Side-chain swaps in a minibinder against an ABC transporter ATPase

The target is the ATPase component of an ABC-type multidrug transport system from Bacillota, possibly just one domain of it.

Target sequence: MNEIIKVKNLSKKIKKRTIINNVSFSIEKGDICGFIGPNGSGKTTIMRLLTNLITPTSGEIYLNNINVNKNRKKALQNIGAIVETPVFFPYFTGEKALLNLVMLTNLNSKDRKKQVKKVLKIVNLQDQSKYKISTYSLGMKQRLGIAQALLNNPKIILLDEPSNGLDPIGIIELRKLILKLNKENNITFFISSHLLDELQKICNKILIIKKGELIWNGKSKDLFNSHTNLEKVFVNLINS

The binder has 68 residues and starts as: MSEFEERLNRLTEEELEEIRKYFVLQLEKFAENIAQNFDDEKELIGKLAEYFLNMADAYPEHLKEEKR

Co-folded model of the target and the binder:
Amino acid sequence: MNEIIKVKNLSKKIKKRTIINNVSFSIEKGDICGFIGPNGSGKTTIMRLLTNLITPTSGEIYLNNINVNKNRKKALQNIGAIVETPVFFPYFTGEKALLNLVMLTNLNSKDRKKQVKKVLKIVNLQDQSKYKISTYSLGMKQRLGIAQALLNNPKIILLDEPSNGLDPIGIIELRKLILKLNKENNITFFISSHLLDELQKICNKILIIKKGELIWNGKSKDLFNSHTNLEKVFVNLINS
Amino acid sequence: MSEFEERLNRLTEEELEEIRKYFVLQLEKFAENIAQNFDDEKELIGKLAEYFLNMADAYPEHLKEEKR
């Protein structure tokens, strides 16, 4: 079994309201998984559960075969996450922001500088790293967020609406970065996005959630073909 | 203590509140993935204090002048 994310009978209730209702799925090492659904369907809640920002009411989550609730520290070392829009202190330079965050890892001081240089280069911010984040475009801030997610050398990256607000060039650059990290760094991706055309271009697995329940779980090739696109299938499934 | 307090005392309450807001937001979005790897609480507290002070040091001087 090559499962790197495993979710078993996951439920979450908040104030007697069921937000996630008995969700089960798995994601294999090397997958690029698109996670889609209408607003209010539970997407952000699933992201928060996977990162242990909130705990499930019932069910289990495994990251790299480690139960998150039983060995939280070891499980979370496998993930980098941008659960929501990245927020950075605007008066830091990009380099300074990452240097401060990398202090919160187990890397010693010499390895921290090397790691920060490495992740800045991976996201193509090495030439802008000494400028204040207040001067960064939204695309640059998003790439800095991915650099942040890479600081602990994760096997899994979770992205919540990563293309939100990007111009067409920024969307293309983000797509190329995801594909590069997946292919060259063997990173597994779990991506929420409303840009279904972009997900269709990169994802090999699709999960569709509606009202806290999975209504589709499978390979992207089994969901759409050359005559039907992801948006059309998504609309039909949501309306059925 | 004296150095830490001196660096904070150079900021207005409004500047400290802004830094606190970003500090809390950044820790919420990052700490769950990384910061719990520390076995030594004094080391962690020291690094969090350093992070906060680095935000204070990065605050623009012209904004400090305008807010004083």

The site on the target includes a loop rich in aromatics, from V87 to F92, and a largely hydrophobic helical stretch from N100 to L104. Alongside lies a more polar region formed by Q148, A149, N152 and the strand at G80 and A81. The binder meets this surface with its second and third helices.

All structures and binding effects here are computed predictions, with no experimental measurement behind them. Each candidate is made from the best design so far, which I call the reference, and is compared with it.

The first candidate combines L27M and K47Y, and the predicted effect is reduced affinity. Binder L27, on helix 2, only grazes target L104, while K47, on helix 3, rests against target M103 near the positive charge of R112. Tyrosine would remove that repulsion, but the candidate has no reliable pose, so I cannot say which swap does the damage. Neither is kept.

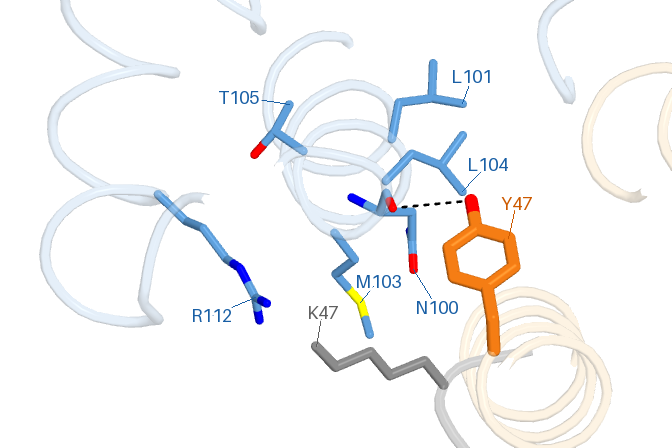
Binder K47Y near target M103, L104 and R112, with the old side chain in gray, the new one in orange and target residues in blue. Dashes in these pictures mark polar contacts in a single prediction; a bond that most other predictions lack is treated as absent in the text.

The L25Y and N33H pair seems to hurt predicted binding badly. Both sit on helix 2, where L25 lies against target V87 and N33 brushes target T51, A81 and N152. Two rings may be too bulky for this face, though without a trustworthy pose that is a guess. The starting design remains the reference.

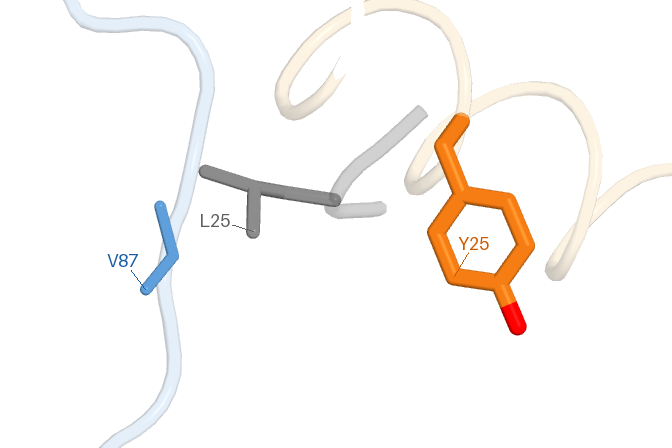
Binder L25Y beside target V87, with the candidate laid onto the reference pose.

According to the model, E32R with N37Y likely diminishes binding. On helix 2 of the reference, E32 leans on target L53, and N37 on target Q77 and N106. One swap reverses a charge and the other replaces a small amide with a large ring. Either could disturb the fit, but the complex is too uncertain to tell, and both are dropped.

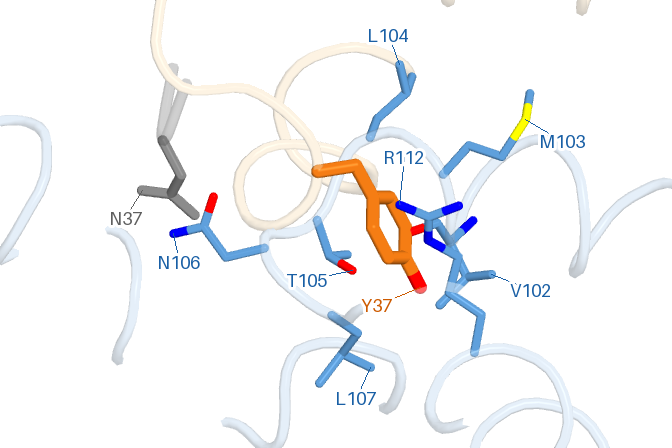
Binder N37Y laid onto the reference pose, near target residues V102 to L107 and R112.

Next is N54T alone, and predicted affinity worsens sharply. Binder N54, on helix 3, sits against target F92 and N100 and hydrogen-bonds to the latter. Threonine has a shorter reach and branches close to the backbone, so it probably cannot reproduce that arrangement. No dependable pose confirms this reasoning, but the loss does belong to this one swap, and asparagine stays.

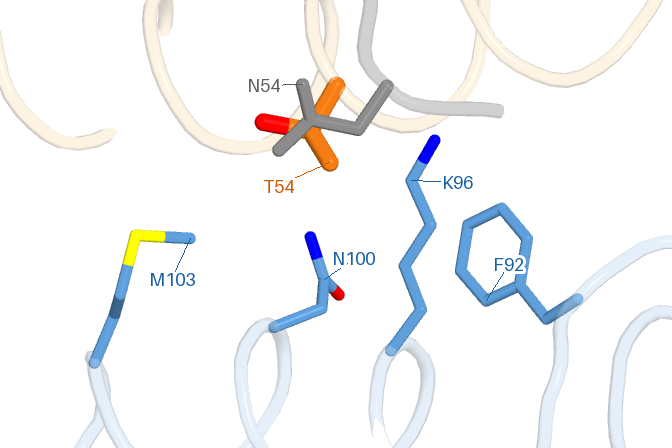
Binder N54T among target F92, K96, N100 and M103.

For I19Q with Y59I, the computed verdict is lower affinity. Both positions face the target's aromatic loop, with I19 on helix 2 meeting target F89 and Y59 on helix 3 meeting target Y91. Making one polar and taking the ring from the other plausibly leaves those aromatics less well covered. The model cannot place this candidate with confidence, and the reference stands.

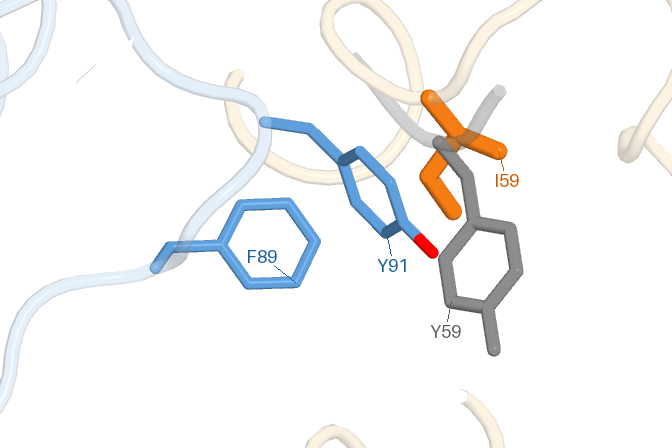
Binder Y59I beside target F89 and Y91.

Making A58F and L63I together appears to do serious harm to modelled binding. On helix 3, A58 tucks against target Y91 and F92, and L63 also touches that tyrosine. Where a methyl group already reaches the target, a phenyl ring may have no room. I suspect A58F, but the pose is unresolved and L63I could contribute. Both are set aside.

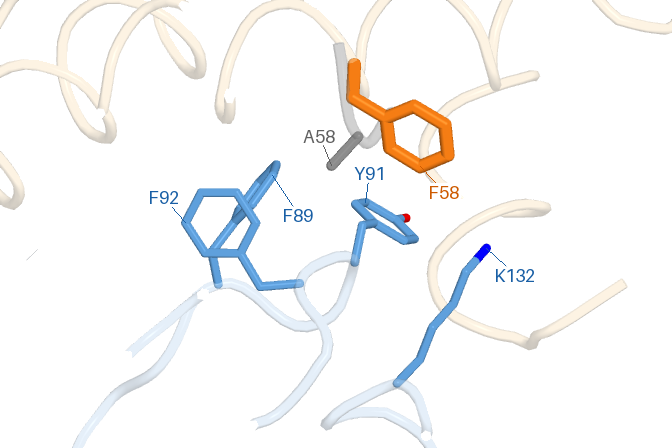
Binder A58F laid onto the reference pose, with target F89, Y91, F92 and K132.

The model suggests that K29Q likely enhances binding. This helix 2 lysine forms a salt bridge with target E84. Glutamine gives that up, settles against target P86, and hydrogen-bonds to target Q148 and the backbone of V87. Elsewhere, binder K47 loses its packing against target M103. A neutral amide may be easier to accommodate here than a long, charged side chain, even one with a charge partner. This candidate becomes the reference.

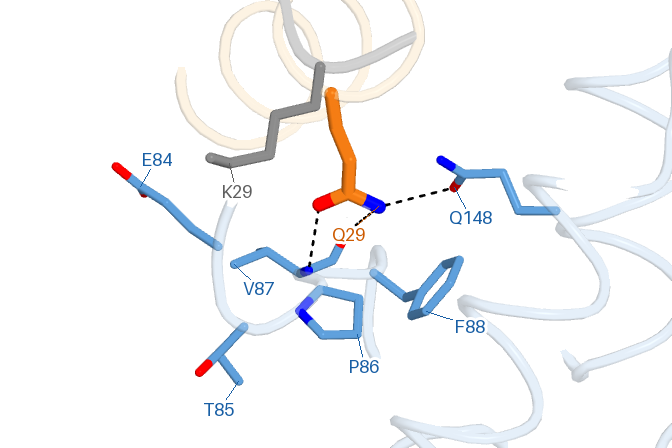
Binder K29Q with target residues E84 to F88 and Q148.

With M55Y and P60G, expected affinity falls steeply. On helix 3, M55 fits against target F89 and F92, and P60 against target Y91. Tyrosine puts a rigid ring and a hydroxyl where a flexible, nonpolar chain had been, while glycine removes packing surface and loosens the backbone. Either could matter, and there is no credible pose to inspect. Neither swap goes forward.

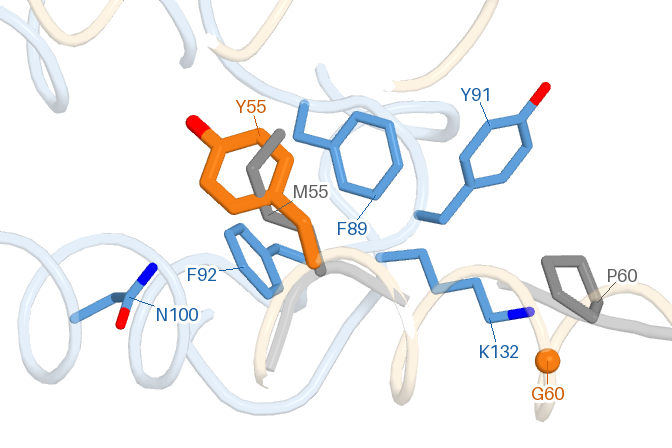
Binder M55Y and P60G near target F89, Y91, F92, N100 and K132.

The prediction for E18A is reduced affinity. Binder E18, on helix 2, makes only glancing contact with target Y91, and alanine makes no lasting contact at all. The candidate even gains packing elsewhere, of binder L25 on target V87 and binder Y59 on target F89. The contacts do not explain the loss, and glutamate is retained.

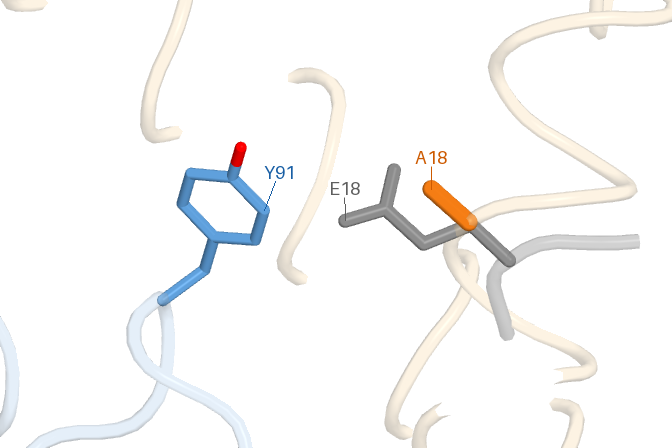
Binder E18A beside target Y91.

The E32P and N33Q pair seems to help predicted binding. In the current reference, these helix 2 neighbours both make hydrogen bonds, E32 to the backbone of target A81 and N33 to target N152. Proline trades its position's bond for packing against target T51 and L53. Glutamine still bonds to target N152, reaches the backbone of A149, and lies against G80, A149 and N152. Binder Q26 also picks up target F88.

Glutamine's extra methylene plausibly carries the amide far enough to engage this polar region fully, although the credit cannot be divided between the swaps. Both join K29Q in the reference.

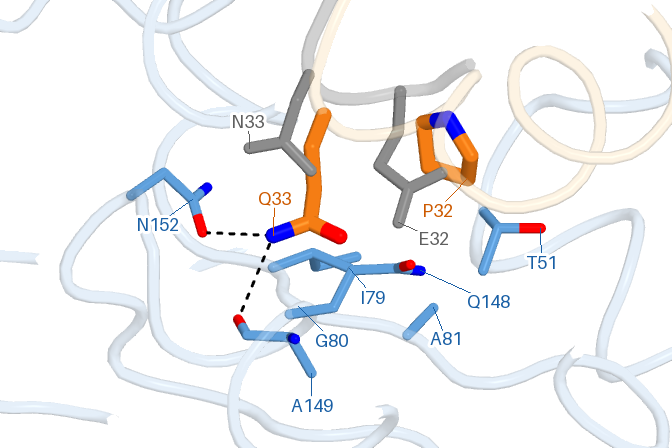
Binder E32P and N33Q with target T51, G80, A81, Q148, A149 and N152.

Going by the model, Y22I with P60Y likely strengthens binding. Binder Y22, on helix 2, spreads across target V87, F88, F89 and P90, whereas isoleucine touches only F89. Binder P60 rests on target Y91, whereas the new tyrosine finds no steady partner. The local contacts therefore offer little explanation.

Further along helix 2, binder Q26 gains packing on target V87, binder Q33 bonds to the backbone of target A81, and the backbone of binder Q36 bonds to target K73. In exchange, Q36 leaves target L76, and binder N37 loses its hold on target T105 and N106. Perhaps the helix reseats more comfortably, but either swap could be responsible. Both enter the reference.

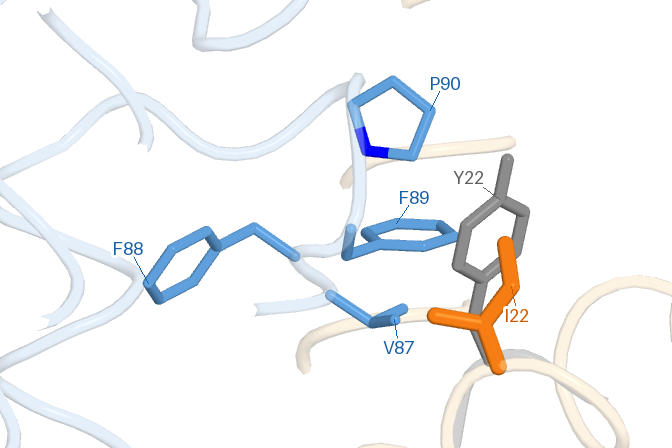
Binder Y22I against target V87, F88, F89 and P90.

Then come Q26L and F38L, and predicted affinity is roughly maintained. Leucine at binder position 26 keeps the packing against target V87 and F88 but cannot make glutamine's hydrogen bond to the V87 backbone. At the end of helix 2, F38 has no stable contact, and leucine just brushes target K73. Binder L25 and Y59 lose their packing on target V87 and F89, respectively. The hydrogen bond looks dispensable, unless the swaps offset each other. The reference is unchanged.

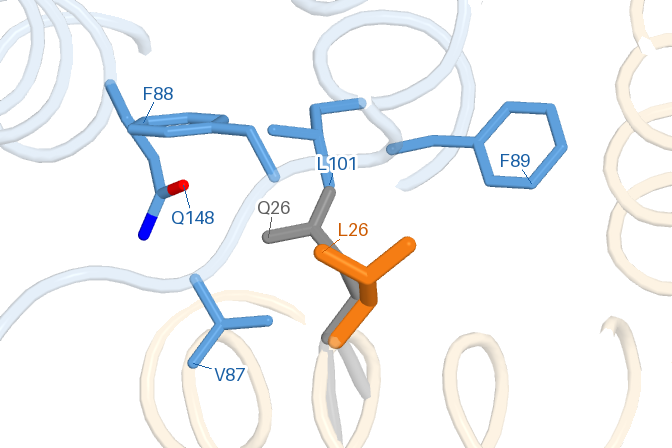
Binder Q26L with target V87, F88, F89, L101 and Q148.

Q29G is computed to be about neutral for affinity. Binder Q29 hydrogen-bonds to the backbone of target V87, while glycine only skims target A81 and Q148. This changes how I read K29Q. If having no side chain serves about as well as glutamine, the earlier gain probably owes more to removing lysine than to the amide's bonds. The reference keeps Q29.

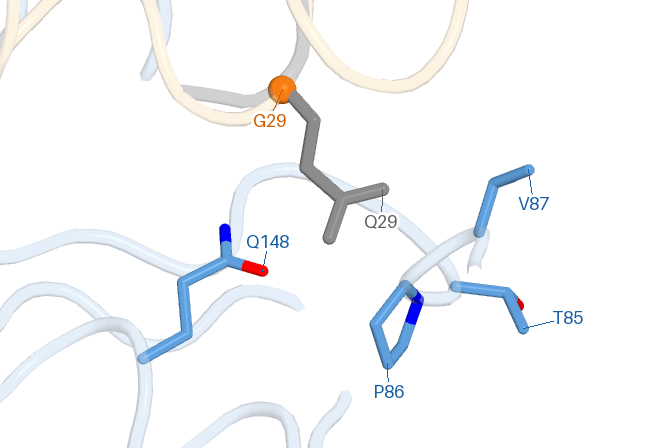
Binder Q29G near target T85, P86, V87 and Q148.

Pairing Q33T with M55F seems to hurt modelled binding. Binder Q33 bonds to target N152 and to the backbone at A81, Q148 and A149, but threonine merely rests against N152. Binder Q26 also shifts from target V87 and F88 to L101 and Q148. Phenylalanine at binder position 55 keeps methionine's partners, target F89 and F92. The lost polar network is the more visible explanation, though the ring may carry its own cost. Neither swap is kept.

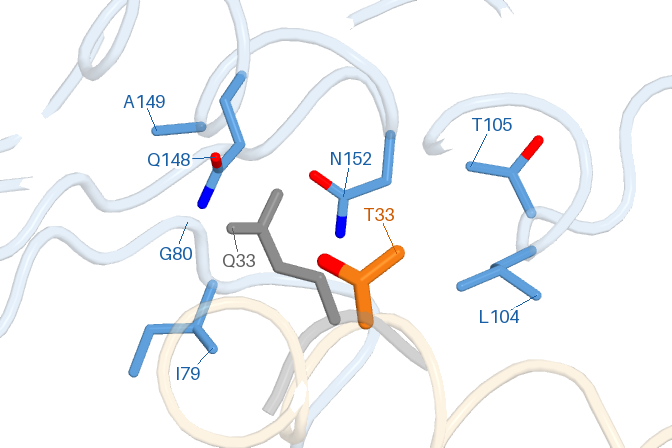
Binder Q33T among target G80, L104, T105, Q148, A149 and N152.

By the model's account, N37L with M55V likely weakens binding. Binder N37 hardly reaches target N106, and leucine settles on target T105 instead. Valine at binder position 55 still meets target F89 and F92. Elsewhere, binder Q26 loses target F88, binder Q33 loses its bond to target A81, and target K73 moves its hydrogen bond from the backbone of binder Q36 to that of F38. Valine is short and a poorer helix former, and leucine may nudge helix 2, so either could contribute. Both are dropped.

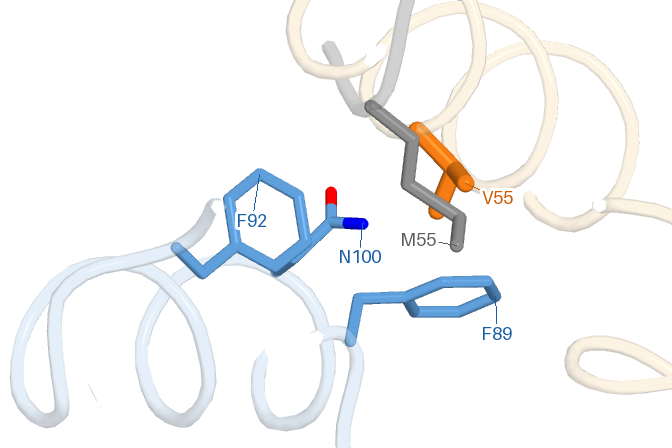
Binder M55V beside target F89, F92 and N100.

The best design overall carries Y22I, K29Q, E32P, N33Q and P60Y. It is predicted to bind far better than the start, and its interface is modelled with confidence.

Final sequence: MSEFEERLNRLTEEELEEIRKIFVLQLEQFAPQIAQNFDDEKELIGKLAEYFLNMADAYYEHLKEEKR

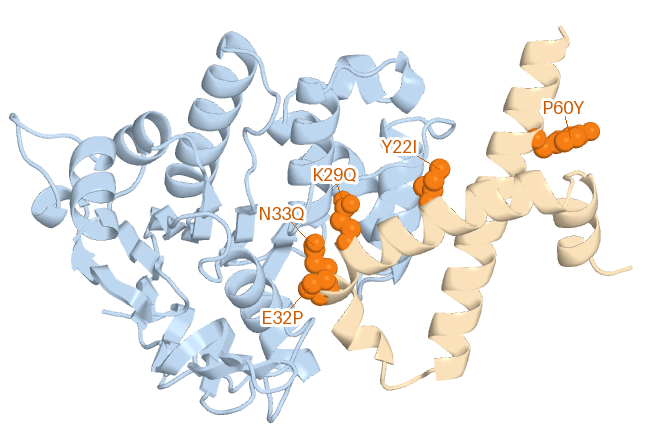
The whole final complex, with the target in pale blue, the binder in pale orange and the side chains that differ from the start as orange spheres.

The predictions favor a binder that covers the target's aromatic loop with closely fitted, mostly nonpolar side chains, here I19, I22, L25, M55, A58 and Y59. Binder F30, I34, L48 and Y51 cover the hydrophobic stretch around target L104, although no candidate varies them. Between these patches, binder position 54 strongly prefers asparagine to threonine, probably for its fit and hydrogen bond to target N100.

Toward the target's polar region, the favored arrangement is glutamine at binder position 33, long enough to reach the target backbone, together with proline at 32 against target T51 and L53. Binder position 29 does better uncharged, with glutamine and glycine about equal. Binder I22 and Y60 are favored as a pair, and glutamate is preferred to alanine at 18 for reasons the contacts do not reveal.

The predictions argue against adding rings at binder positions 25, 33, 37, 47, 55 and 58, shortening the side chain at 33 or 55, and thinning the nonpolar cover at 19 and 59. Each of these cautions comes from paired swaps, so they are less firmly tied to a position than the preferences at 18, 29 and 54.